Designing a Minibinder Against NLP Effector Protein 10 of Plasmopara viticola

The target is NLP effector protein 10 from Plasmopara viticola, shown here as the chain that was modelled.

Target sequence: RYVYREDPDDSADPPNPGALHANPILIDVDDVQPFPQPRAITDSQKSALVYKPRLYIKSGCHPYPAVQANGSLSDGLQWKNFLRSPCPGSPKGSQVYSRSDWYEGKWAIMYAWYLPRALDRVTWLVNGHRHYWLWVVVWTDSPDPKTSTLLATSMPGVANNIHKYYPPKSKYVIREKTLKVKSYQNHILFIKHGLELTDRAGDFQDLVTWEQMTDEARAALSTFHRPEHAANPPLQDKRFYEVLEKAYPFDR

Starting design, a minibinder: MTKLQIALAMIREKYGDDIEVQVKRITVPGLDDPGEELIQTNIWVYKDGELWDYYFIVEPPEEAQ

Co-folded model of the target and the binder:
């Protein structure tokens, strides 16, 4: 049944229904405690540190922590005014998350960043997202941090596309392993938040791998769901492999 | 048709008629000219009690009827 309601301009914005679910608990975006970057023990964990990209924020939100050790999740940020949309990063710090596995004979390392809001625009109608995930897949020939080589990288672009660099040009890579990635919105064709390789070195965020998270944090990210696909963590079991399939850059 | 009327038609085509739409219009300054007044029309889309989507339109007041 269709229901339409128009509220006065001085009324409160509607609540985020996600905060009404029993689990996981949603907390203020600025209160989420990131994981300190743990010591790498396994080859997979060491490889994730070795290949961790640098992220240059040209426009849009800086990455925020999505989840803390007790399983509490970020409540995100709602768009209120396109002219006043600062998300300069959390006072608690930044975070990058990773998950790795073999896929079709290649070692895949997914790095994921959480943005508490992002925009899409096709025309004059703007679609504002609360919770938005960006990812980079780094493809190597093995999980060995010392002997492996960078084969390719894949990432979502600003035009509803997936960039596939096979191989990435050396000007976009530091010491043959560290990608330089730009995060930005394209205002010319579509206002969509995406990534591409860049020659501008950005910053590192503290890394936590999927297996190094607490059980509570992993469960919270695994069960988080919104109808908009970009709001859902790409590290979830099903979504991780769906992304790897779409992102796979090699000939078959 | 106003941009709001068009947006509502697009939303109902995308999500069907079993939705609740909440609209709020606010006045915002122009990006390049802060003395310019624009209307931002916010559109929240609920289905089954959950916030499913959010849209907004920014346009001159004479177009925001």
């Amino acid at each position: 049944r269709y229901v339409y309601r128009e509220d006065p301009d001085d009324s409160a914005d509607p609540p985020n229904p996600g905060a009404l679910h029993a689990n996981p608990i949603l907390i203020d975006v600025d209160d989420v405690q990131p994981f300190p970057q743990p010591r790498a023990i396994t080859d997979s964990q060491k490889s994730a540190l070795v290949y961790k990209p640098r992220l240059y924020i040209k426009s849009g939100c800086h990455p925020y922590p999505a989840v803390q050790a007790n399983g509490s999740l970020s409540d995100g940020l709602q768009w209120k005014n396109f002219l006043r949309s600062p998300c300069p990063g959390s006072p608690k710090g930044s975070q990058v998350y990773s998950r790795s596995d073999w896929y079709e004979g290649k070692w895949a390392i997914m790095y994921a960043w959480y943005l508490p809001r992002a925009l899409d625009r096709v025309t004059w109608l703007v679609n504002g997202h609360r919770h938005y995930w960006l990812w980079v897949v780094v493809w190597t020939d093995s999980p060995d941090p010392k002997t492996s080589t960078l084969l390719a990288t894949s990432m979502p672009g600003v035009a509803n596309n997936i960039h596939k660099y096979y191989p990435p040009k050396s000007k976009y890579v530091i010491r043959e392993k560290t990608l330089k990635v730009k995060s930005y919105q394209n205002h010319i064709l579509f206002i969509k938040h995406g990534l591409e390789l860049t020659d501008r070195a950005g910053d590192f965020q503290d890394l936590v791998t999927w297996e190094q998270m607490t059980d509570e944090a992993r469960a919270a990210l695994s069960t988080f769901h919104r109808p908009e696909h970009a709001a859902n963590p790409p590290l979830q079991d099903k979504r991780f492999y769906e992304v790897l399939e779409k992102a796979y850059p090699f000939d078959r | 048709m106003t941009k709001l009327q068009i947006a509502l038609a697009m939303i109902r085509e995308k999500y069907g008629d079993d939705i609740e739409v909440q609209v709020k219009r606010i006045t915002v300054p122009g990006l390049d000219d802060p003395g310019e007044e624009l209307i931002q029309t916010n559109i929240w889309v609920y289905k089954d009690g959950e916030l499913w989507d959010y849209y907004f339109i920014v346009e001159p007041p004479e177009e925001a009827q």

The structures and the outcomes below are all computed; they rest on predictions about the interface, not on measured binding.

What happens if three binder positions change their charge or its shape at once, in the variant p.Lys24Arg + p.Leu31Glu + p.Leu51Glu? The parent sequence here is the starting design. Its Lys24, in the first strand, packs against the target's Pro8 and Asp9, forms a salt bridge with Asp13 and hydrogen-bonds to the backbone of Ser11. Leu31 and Leu51 both sit in loops, where they pack on the target's Leu83 and Pro17 respectively.

Result: predicted affinity rises plainly. Arg24 now makes salt bridges with the target's Asp7 and Asp9 and hydrogen-bonds to the backbone of Asp13. Glu51 gains a salt bridge with Arg130 and a hydrogen bond to Gln78, while Glu31 still packs on Leu83. The likely reason is better charge pairing, though the three substitutions share the credit. All three are carried forward into the new parent sequence.

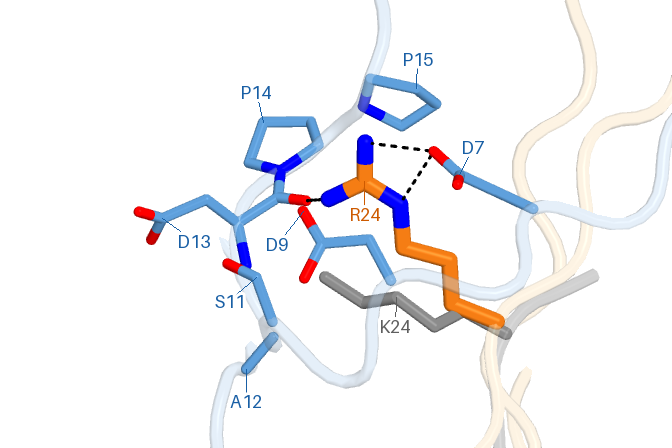
Close-up of p.Lys24Arg, with the old side chain in gray, the new one in orange and the target's Asp7, Asp9, Ser11, Ala12, Asp13, Pro14 and Pro15 in blue. Here and below, any dashes link polar atoms that lie close in one sampled model; only those that persist from model to model count as bonds in the text.

Can the binder's helix and a nearby loop take small or acidic residues? The next variant is p.Lys3Glu + p.Ala7Ser + p.Asp53Ser. In the parent sequence, Lys3 and Ala7 lie on the helix and pack on the target's Trp124 and Leu125. Asp53, in the loop before the third strand, hydrogen-bonds to the target's Asn127.

Result: predicted affinity falls sharply. The model no longer places this binder with any confidence, so there are no new contacts to interpret, and the loss can't be assigned to one substitution. The parent sequence stays as it was.

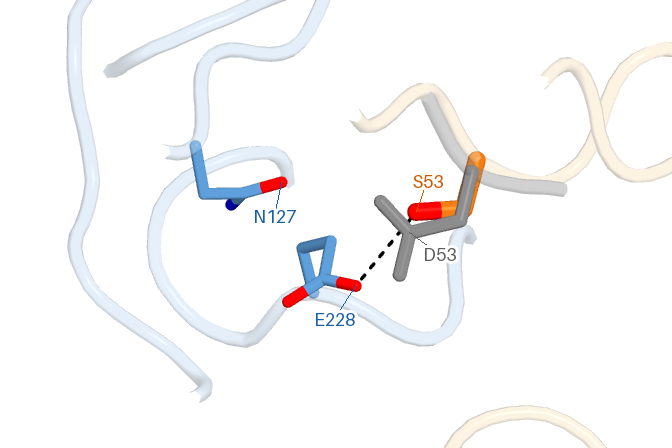
Close-up of p.Asp53Ser, with the target's Asn127 and Glu228.

How much does the interface depend on two large apolar side chains, and does a loop acid prefer to be basic? The variant is p.Leu8Thr + p.Glu50Arg + p.Phe56Leu. Leu8, on the helix, packs on the target's Tyr4. Glu50, in a loop, only grazes Arg226. Phe56, in the third strand, packs on Trp79, Phe82, Leu119 and Val126, and its backbone pairs with that of Val126.

Result: the predicted effect is close to nil. Thr8 does little more than brush Tyr2 and Tyr4, and Leu56 keeps Phe82 and Val126 but loses Trp79 and Leu119. Arg50, meanwhile, finds packing on His21. Gains and losses may offset one another, but the contacts can't settle it. The parent sequence is kept.

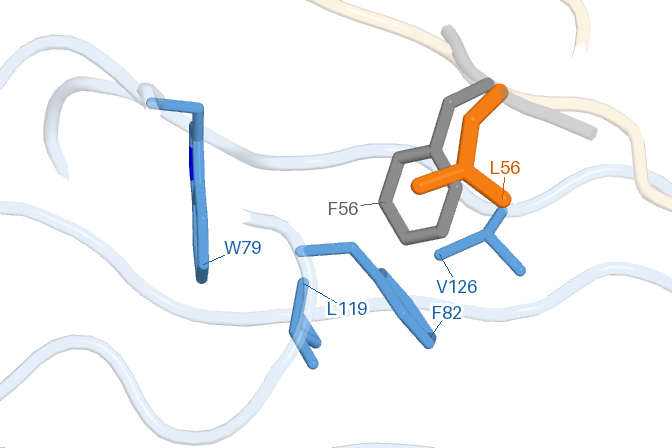
Close-up of p.Phe56Leu, with the target's Trp79, Phe82, Leu119 and Val126.

What if the loop acid becomes aromatic instead, and a neighbouring aromatic becomes proline? The variant is p.Gly30Ser + p.Glu50Tyr + p.Tyr54Pro. Gly30, in a loop, has no steady contact with the target, and Glu50 still only grazes Arg226. Tyr54 packs on the target's Trp79 and Gly128, and its backbone hydrogen-bonds to Asn127 and Gly128.

Result: predicted affinity increases by a large margin. Tyr50 now packs on the target's His225 and Pro227 and hydrogen-bonds to His225. Pro54 keeps Trp79 and the backbone hydrogen bonds, though it gives up its packing on Gly128, and Ser30 merely brushes Arg84. An aromatic side chain probably suits the histidine and proline better than a carboxylate does, but the three changes arrive together. All of them join the parent sequence.

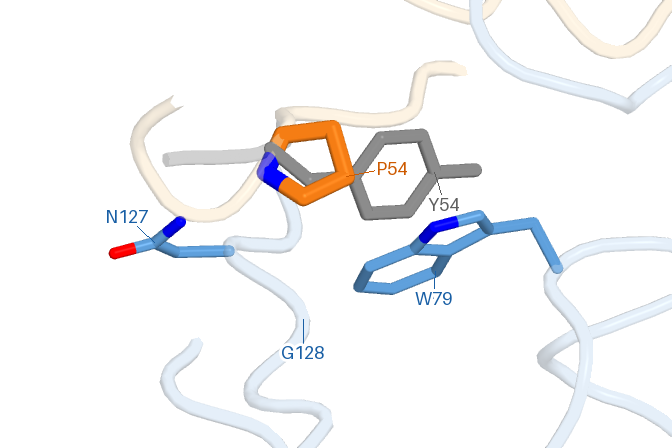
Close-up of p.Tyr54Pro, with the target's Trp79, Asn127 and Gly128.

Is a large aromatic needed next door, at position 52? The variant is p.Lys14Arg + p.Leu38Val + p.Trp52Leu. Lys14, on the helix, barely meets the target's Asn127, and Leu38, in the second strand, barely meets Arg84. Trp52, in the loop, packs on Pro227 and Glu228.

Result: predicted affinity decreases plainly. Arg14 does gain a hydrogen bond to Asn127, but Val38 has no steady contact and Leu52 holds only Pro227. The binder's Tyr50 also loses its hydrogen bond to His225. A plausible reason is that leucine, smaller and not aromatic, covers less of the target than tryptophan. The parent sequence is unchanged.

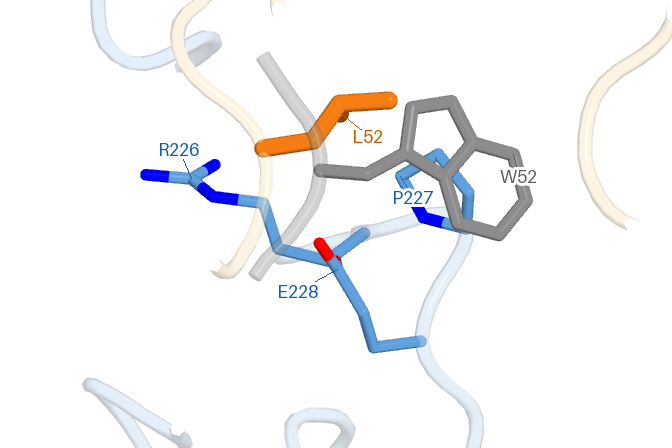
Close-up of p.Trp52Leu, with the target's Arg226, Pro227 and Glu228.

Are the loop residues at 51 and 54 replaceable? The variant is p.Glu51Ser + p.Pro54Met. Glu51 packs on the target's Pro14, and its backbone hydrogen-bonds to Arg226. Pro54 packs on Trp79, with backbone hydrogen bonds to Asn127 and Gly128.

Result: predicted affinity stays about level. The whole binder shifts on the target. Ser51 hydrogen-bonds to Gln78 and, through its backbone, to Arg130; Met54 keeps Trp79 and Gly128 but loses Asn127. Lys14 picks up a salt bridge with Glu228, while Tyr50 loses its hydrogen bond to His225. These exchanges may simply balance. Neither substitution is carried forward.

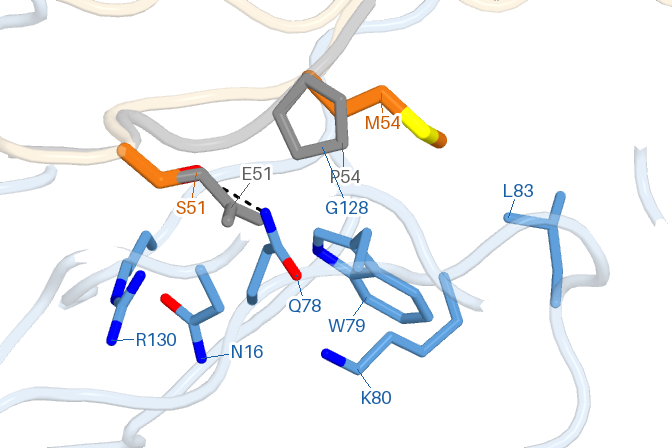
Close-up of p.Glu51Ser and p.Pro54Met, the old binder laid onto the new pose, with the target's Asn16, Gln78, Trp79, Lys80, Leu83, Gly128 and Arg130.

Can a bigger apolar residue in one strand pay for a smaller one in another? The variant is p.Val28Ala + p.Val58Phe. Val28, in the first strand, packs on the target's Arg84. Val58, in the third, hardly reaches Leu83.

Result: the predicted effect is negative, and plainly so. Phe58 gains packing on Val126, yet Ala28 has no steady contact. Elsewhere, Glu31 loses Arg84 and Tyr50 loses its hydrogen bond to His225. The larger side chain at 58 seems not to make up for what goes missing, although the two changes aren't separated. The parent sequence stands.

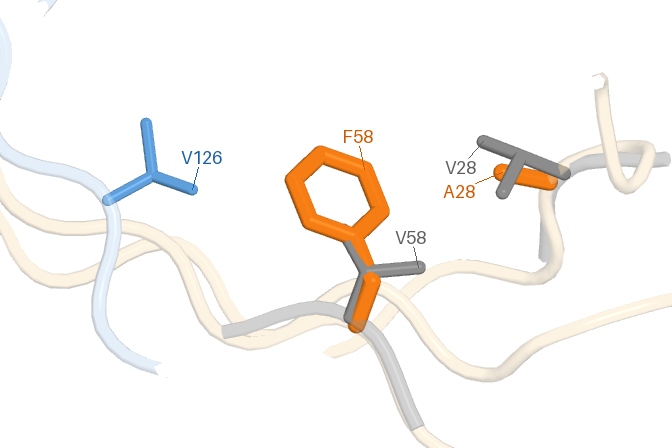
Close-up of p.Val58Phe and p.Val28Ala, the old binder laid onto the new pose, with the target's Val126.

Does position 24 need its charge? The variant is p.Lys3Asn + p.Arg24Val + p.Phe56Leu. Lys3 packs on the target's Trp124. Arg24 packs on Asp7, Asp9 and Pro15, with a salt bridge to Asp7 and a hydrogen bond to the backbone of Asp13. Phe56 packs on Trp79, Phe82, Val126 and Gly128.

Result: predicted affinity drops steeply. Asn3 still packs on Trp124, but Val24 only skims Asp7 and Asp10, and Leu56 packs on Val126 alone. Losing a positive charge among the target's aspartates is a likely cause. Leucine at 56 may contribute, though it made little difference in an earlier combination. The parent sequence remains.

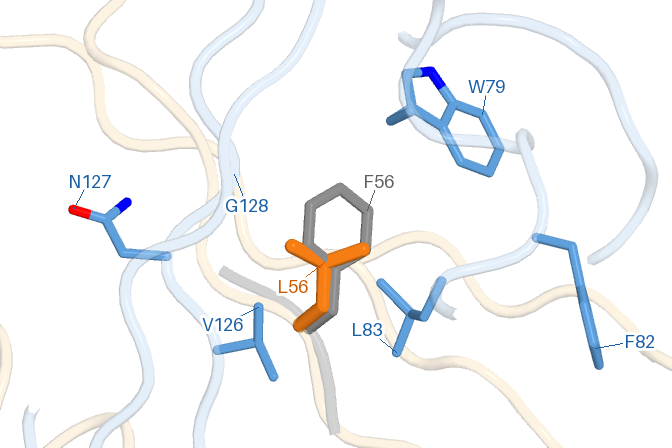
Close-up of p.Phe56Leu, with the target's Trp79, Phe82, Leu83, Val126, Asn127 and Gly128.

What do a longer apolar side chain in the first strand and a neutral one in the loop do? The variant is p.Val23Met + p.Asp53Gln. Val23 packs on the target's Tyr4, and its backbone pairs with Arg5 and Asp7. Asp53 now forms a salt bridge with Arg226 and a hydrogen bond to His129, and its backbone hydrogen-bonds to Asn127 and Glu228, even though Glu228 carries the same charge.

Result: a severe fall in predicted affinity. Once again the model finds no trustworthy placement, so the contacts can't say which substitution matters more. Both are dropped.

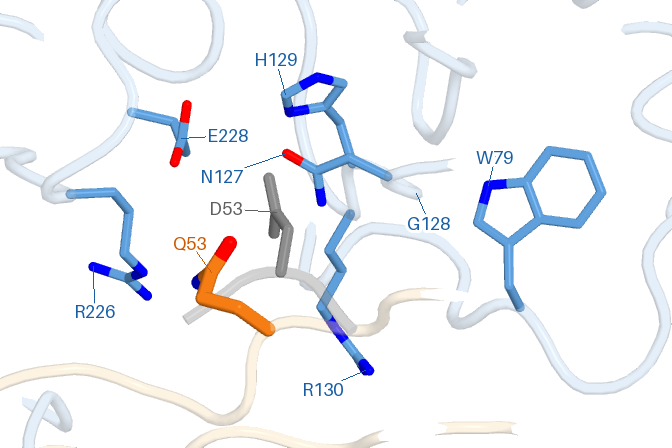
Close-up of p.Asp53Gln, with the target's Trp79, Asn127, Gly128, His129, Arg130, Arg226 and Glu228.

Would the first strand do better with less polar residues? The variant is p.Gln22Val + p.Thr27Pro. Gln22 packs on the target's Pro15, and Thr27 makes no steady contact.

Result: the predicted effect is positive, and plain in size. Val22 packs on both Arg5 and Pro15, the binder's Tyr46 also gains Pro15, and Pro27 just touches Asp10. An apolar side chain probably suits Pro15 better than an amide, but proline's share is unknown. Both substitutions enter the parent sequence.

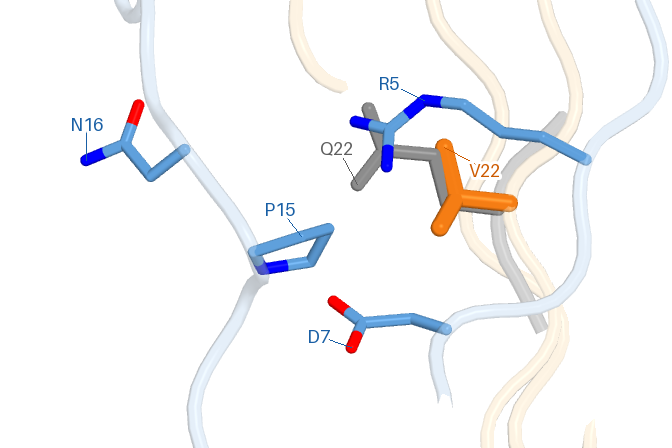
Close-up of p.Gln22Val, with the target's Arg5, Asp7, Pro15 and Asn16.

What if three loop positions return to their residues in the starting design? The variant is p.Tyr50Glu + p.Glu51Leu + p.Pro54Tyr. Tyr50 packs on the target's His225 and Pro227 and hydrogen-bonds to His225. Glu51 packs on Pro14, with a backbone hydrogen bond to Arg226. Pro54 packs on Trp79 and hydrogen-bonds through its backbone to Asn127 and Gly128.

Result: predicted affinity falls a long way. Glu50 has no steady contact, and Leu51 keeps Pro14 but loses Arg226. Tyr54 actually adds contacts, packing on Gly128 and hydrogen-bonding to the backbone of Trp79, so a longer contact list doesn't guarantee a better prediction. Losing the aromatic at 50 is a likely part of the cause. The parent sequence is retained.

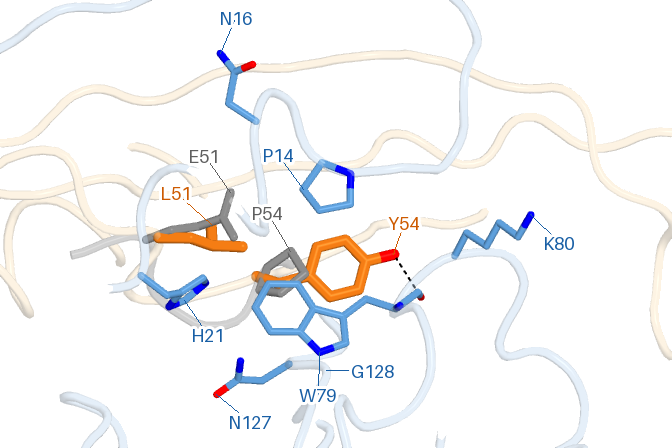
Close-up of p.Pro54Tyr and p.Glu51Leu, with the target's Pro14, Asn16, His21, Trp79, Lys80, Asn127 and Gly128.

Can a small polar residue stand in for Asp53 while a loop acid turns aromatic? The variant is p.Glu31Phe + p.Asp53Thr. Glu31 packs on the target's Arg84. Asp53 has its salt bridge with Arg226, its hydrogen bond to His129 and its backbone hydrogen bonds to Asn127 and Glu228.

Result: predicted affinity decreases greatly. Phe31 still packs on Arg84. Thr53 keeps the backbone hydrogen bonds and gains one from its side chain to Glu228, but the links to Arg226 and His129 through the side chain are gone. Threonine has no charge to offer Arg226, which probably hurts. The parent sequence holds.

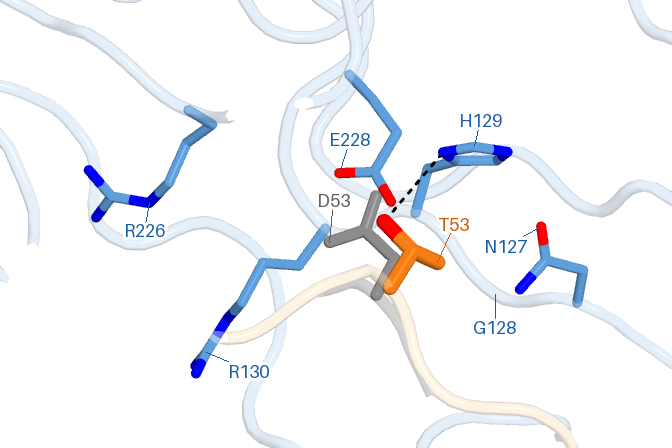
Close-up of p.Asp53Thr, with the target's Asn127, Gly128, His129, Arg130, Arg226 and Glu228.

Do near-lookalike side chains serve as well? The variant is p.Lys3Met + p.Ile19Val + p.Phe56Tyr. Lys3 packs on the target's Trp124. Ile19, in the first strand, packs on Tyr2 and pairs with the backbone of Val3. Phe56 packs on Trp79, Phe82, Leu83, Val126 and Gly128.

Result: the predicted effect is strongly negative. Met3 and Val19 keep their partners. Tyr56 gains a hydrogen bond to Gln78 but loses Phe82 and Leu83, perhaps because its hydroxyl is out of place among apolar residues. The contacts alone don't fully account for so large a drop. The parent sequence is unaltered.

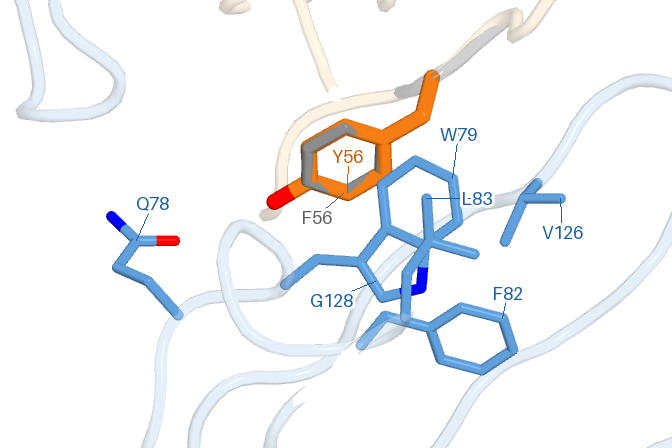
Close-up of p.Phe56Tyr, with the target's Gln78, Trp79, Phe82, Leu83, Val126 and Gly128.

And if position 56 becomes larger still? The variant is p.Lys3Phe + p.Tyr55Met + p.Phe56Trp. Lys3 and Phe56 touch what they did before, and Tyr55, in the third strand, packs on the target's Leu125 and Asn127.

Result: predicted affinity plunges. Phe3 and Met55 keep their partners, but the binder shifts. Trp56 packs on Trp79, Leu119 and Val126 and loses Phe82, Leu83 and Gly128, while Ala7 loses Leu125. Tryptophan may simply be too big here, though the other two changes could contribute. None is kept.

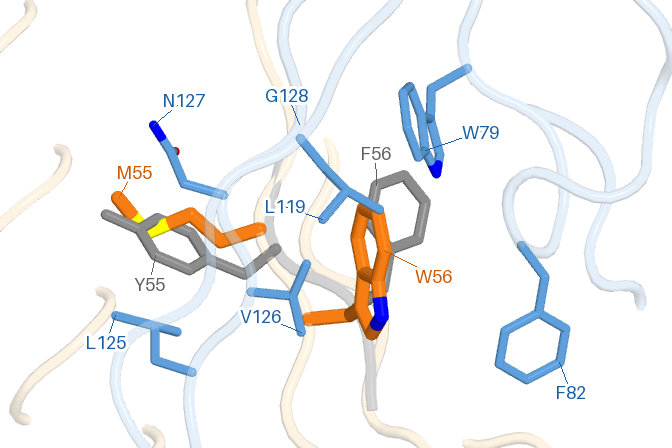
Close-up of p.Phe56Trp and p.Tyr55Met, with the target's Trp79, Phe82, Leu119, Leu125, Val126, Asn127 and Gly128.

What follows from trimming one strand residue and reversing the charge of another? The variant is p.Val23Ala + p.Arg25Glu. Val23 packs on the target's Tyr4 and pairs with the backbones of Arg5 and Asp7. Arg25 forms a salt bridge with Glu6.

Result: predicted affinity falls heavily. Ala23 keeps all of those contacts, but Glu25 only grazes Asp10. Replacing a base with an acid where the target is acidic is the likelier problem, though alanine's part isn't isolated. The parent sequence stays.

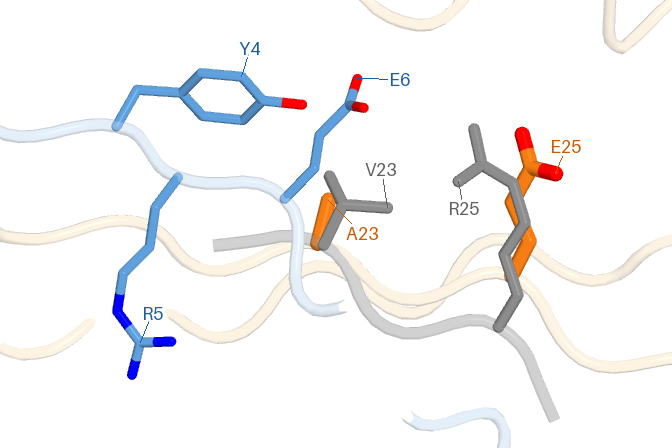
Close-up of p.Val23Ala and p.Arg25Glu, with the target's Tyr4, Arg5 and Glu6.

The best design overall is therefore the parent sequence that took in p.Gln22Val + p.Thr27Pro. Against the starting design it also carries p.Lys24Arg + p.Gly30Ser + p.Leu31Glu + p.Glu50Tyr + p.Leu51Glu + p.Tyr54Pro, and its predicted affinity is far higher.

Best design: MTKLQIALAMIREKYGDDIEVVVRRIPVPSEDDPGEELIQTNIWVYKDGYEWDPYFIVEPPEEAQ

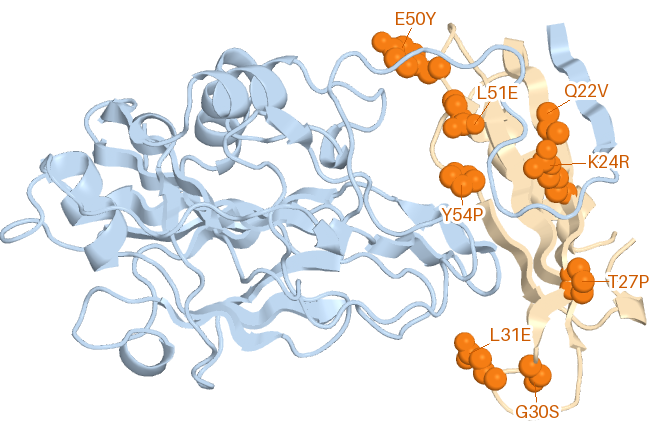
The whole final complex, with the target in pale blue, the binder in pale orange and the side chains that differ from the starting design as orange spheres.

What does this target want from a binder? The predictions favor a first strand that pairs with the target's edge from Tyr2 to Asp7 and carries basic side chains toward its acids: arginine at 24 for Asp7 and Asp9, and arginine at 25 for Glu6. Avoid a neutral residue at 24 or an acid at 25. Valine suits 22, beside Pro15. Valine is also the safer choice at 23, since methionine and alanine both appear in variants that fare far worse.

In the loop, the predictions favor aromatics at 50 and 52, facing His225 and Pro227, and aspartate at 53, near Arg226 and His129. Serine, glutamine and threonine at 53 all come with large losses, always alongside other changes. Proline works well at 54, and methionine there looks tolerable.

At 56, phenylalanine suits the apolar patch around Trp79, Phe82 and Val126. Tyrosine and tryptophan coincide with large losses, while leucine gives mixed results. On the helix, lysine at 3 is best left alone: every variant that replaces it fares far worse, even when packing on Trp124 survives, and the contacts don't say why.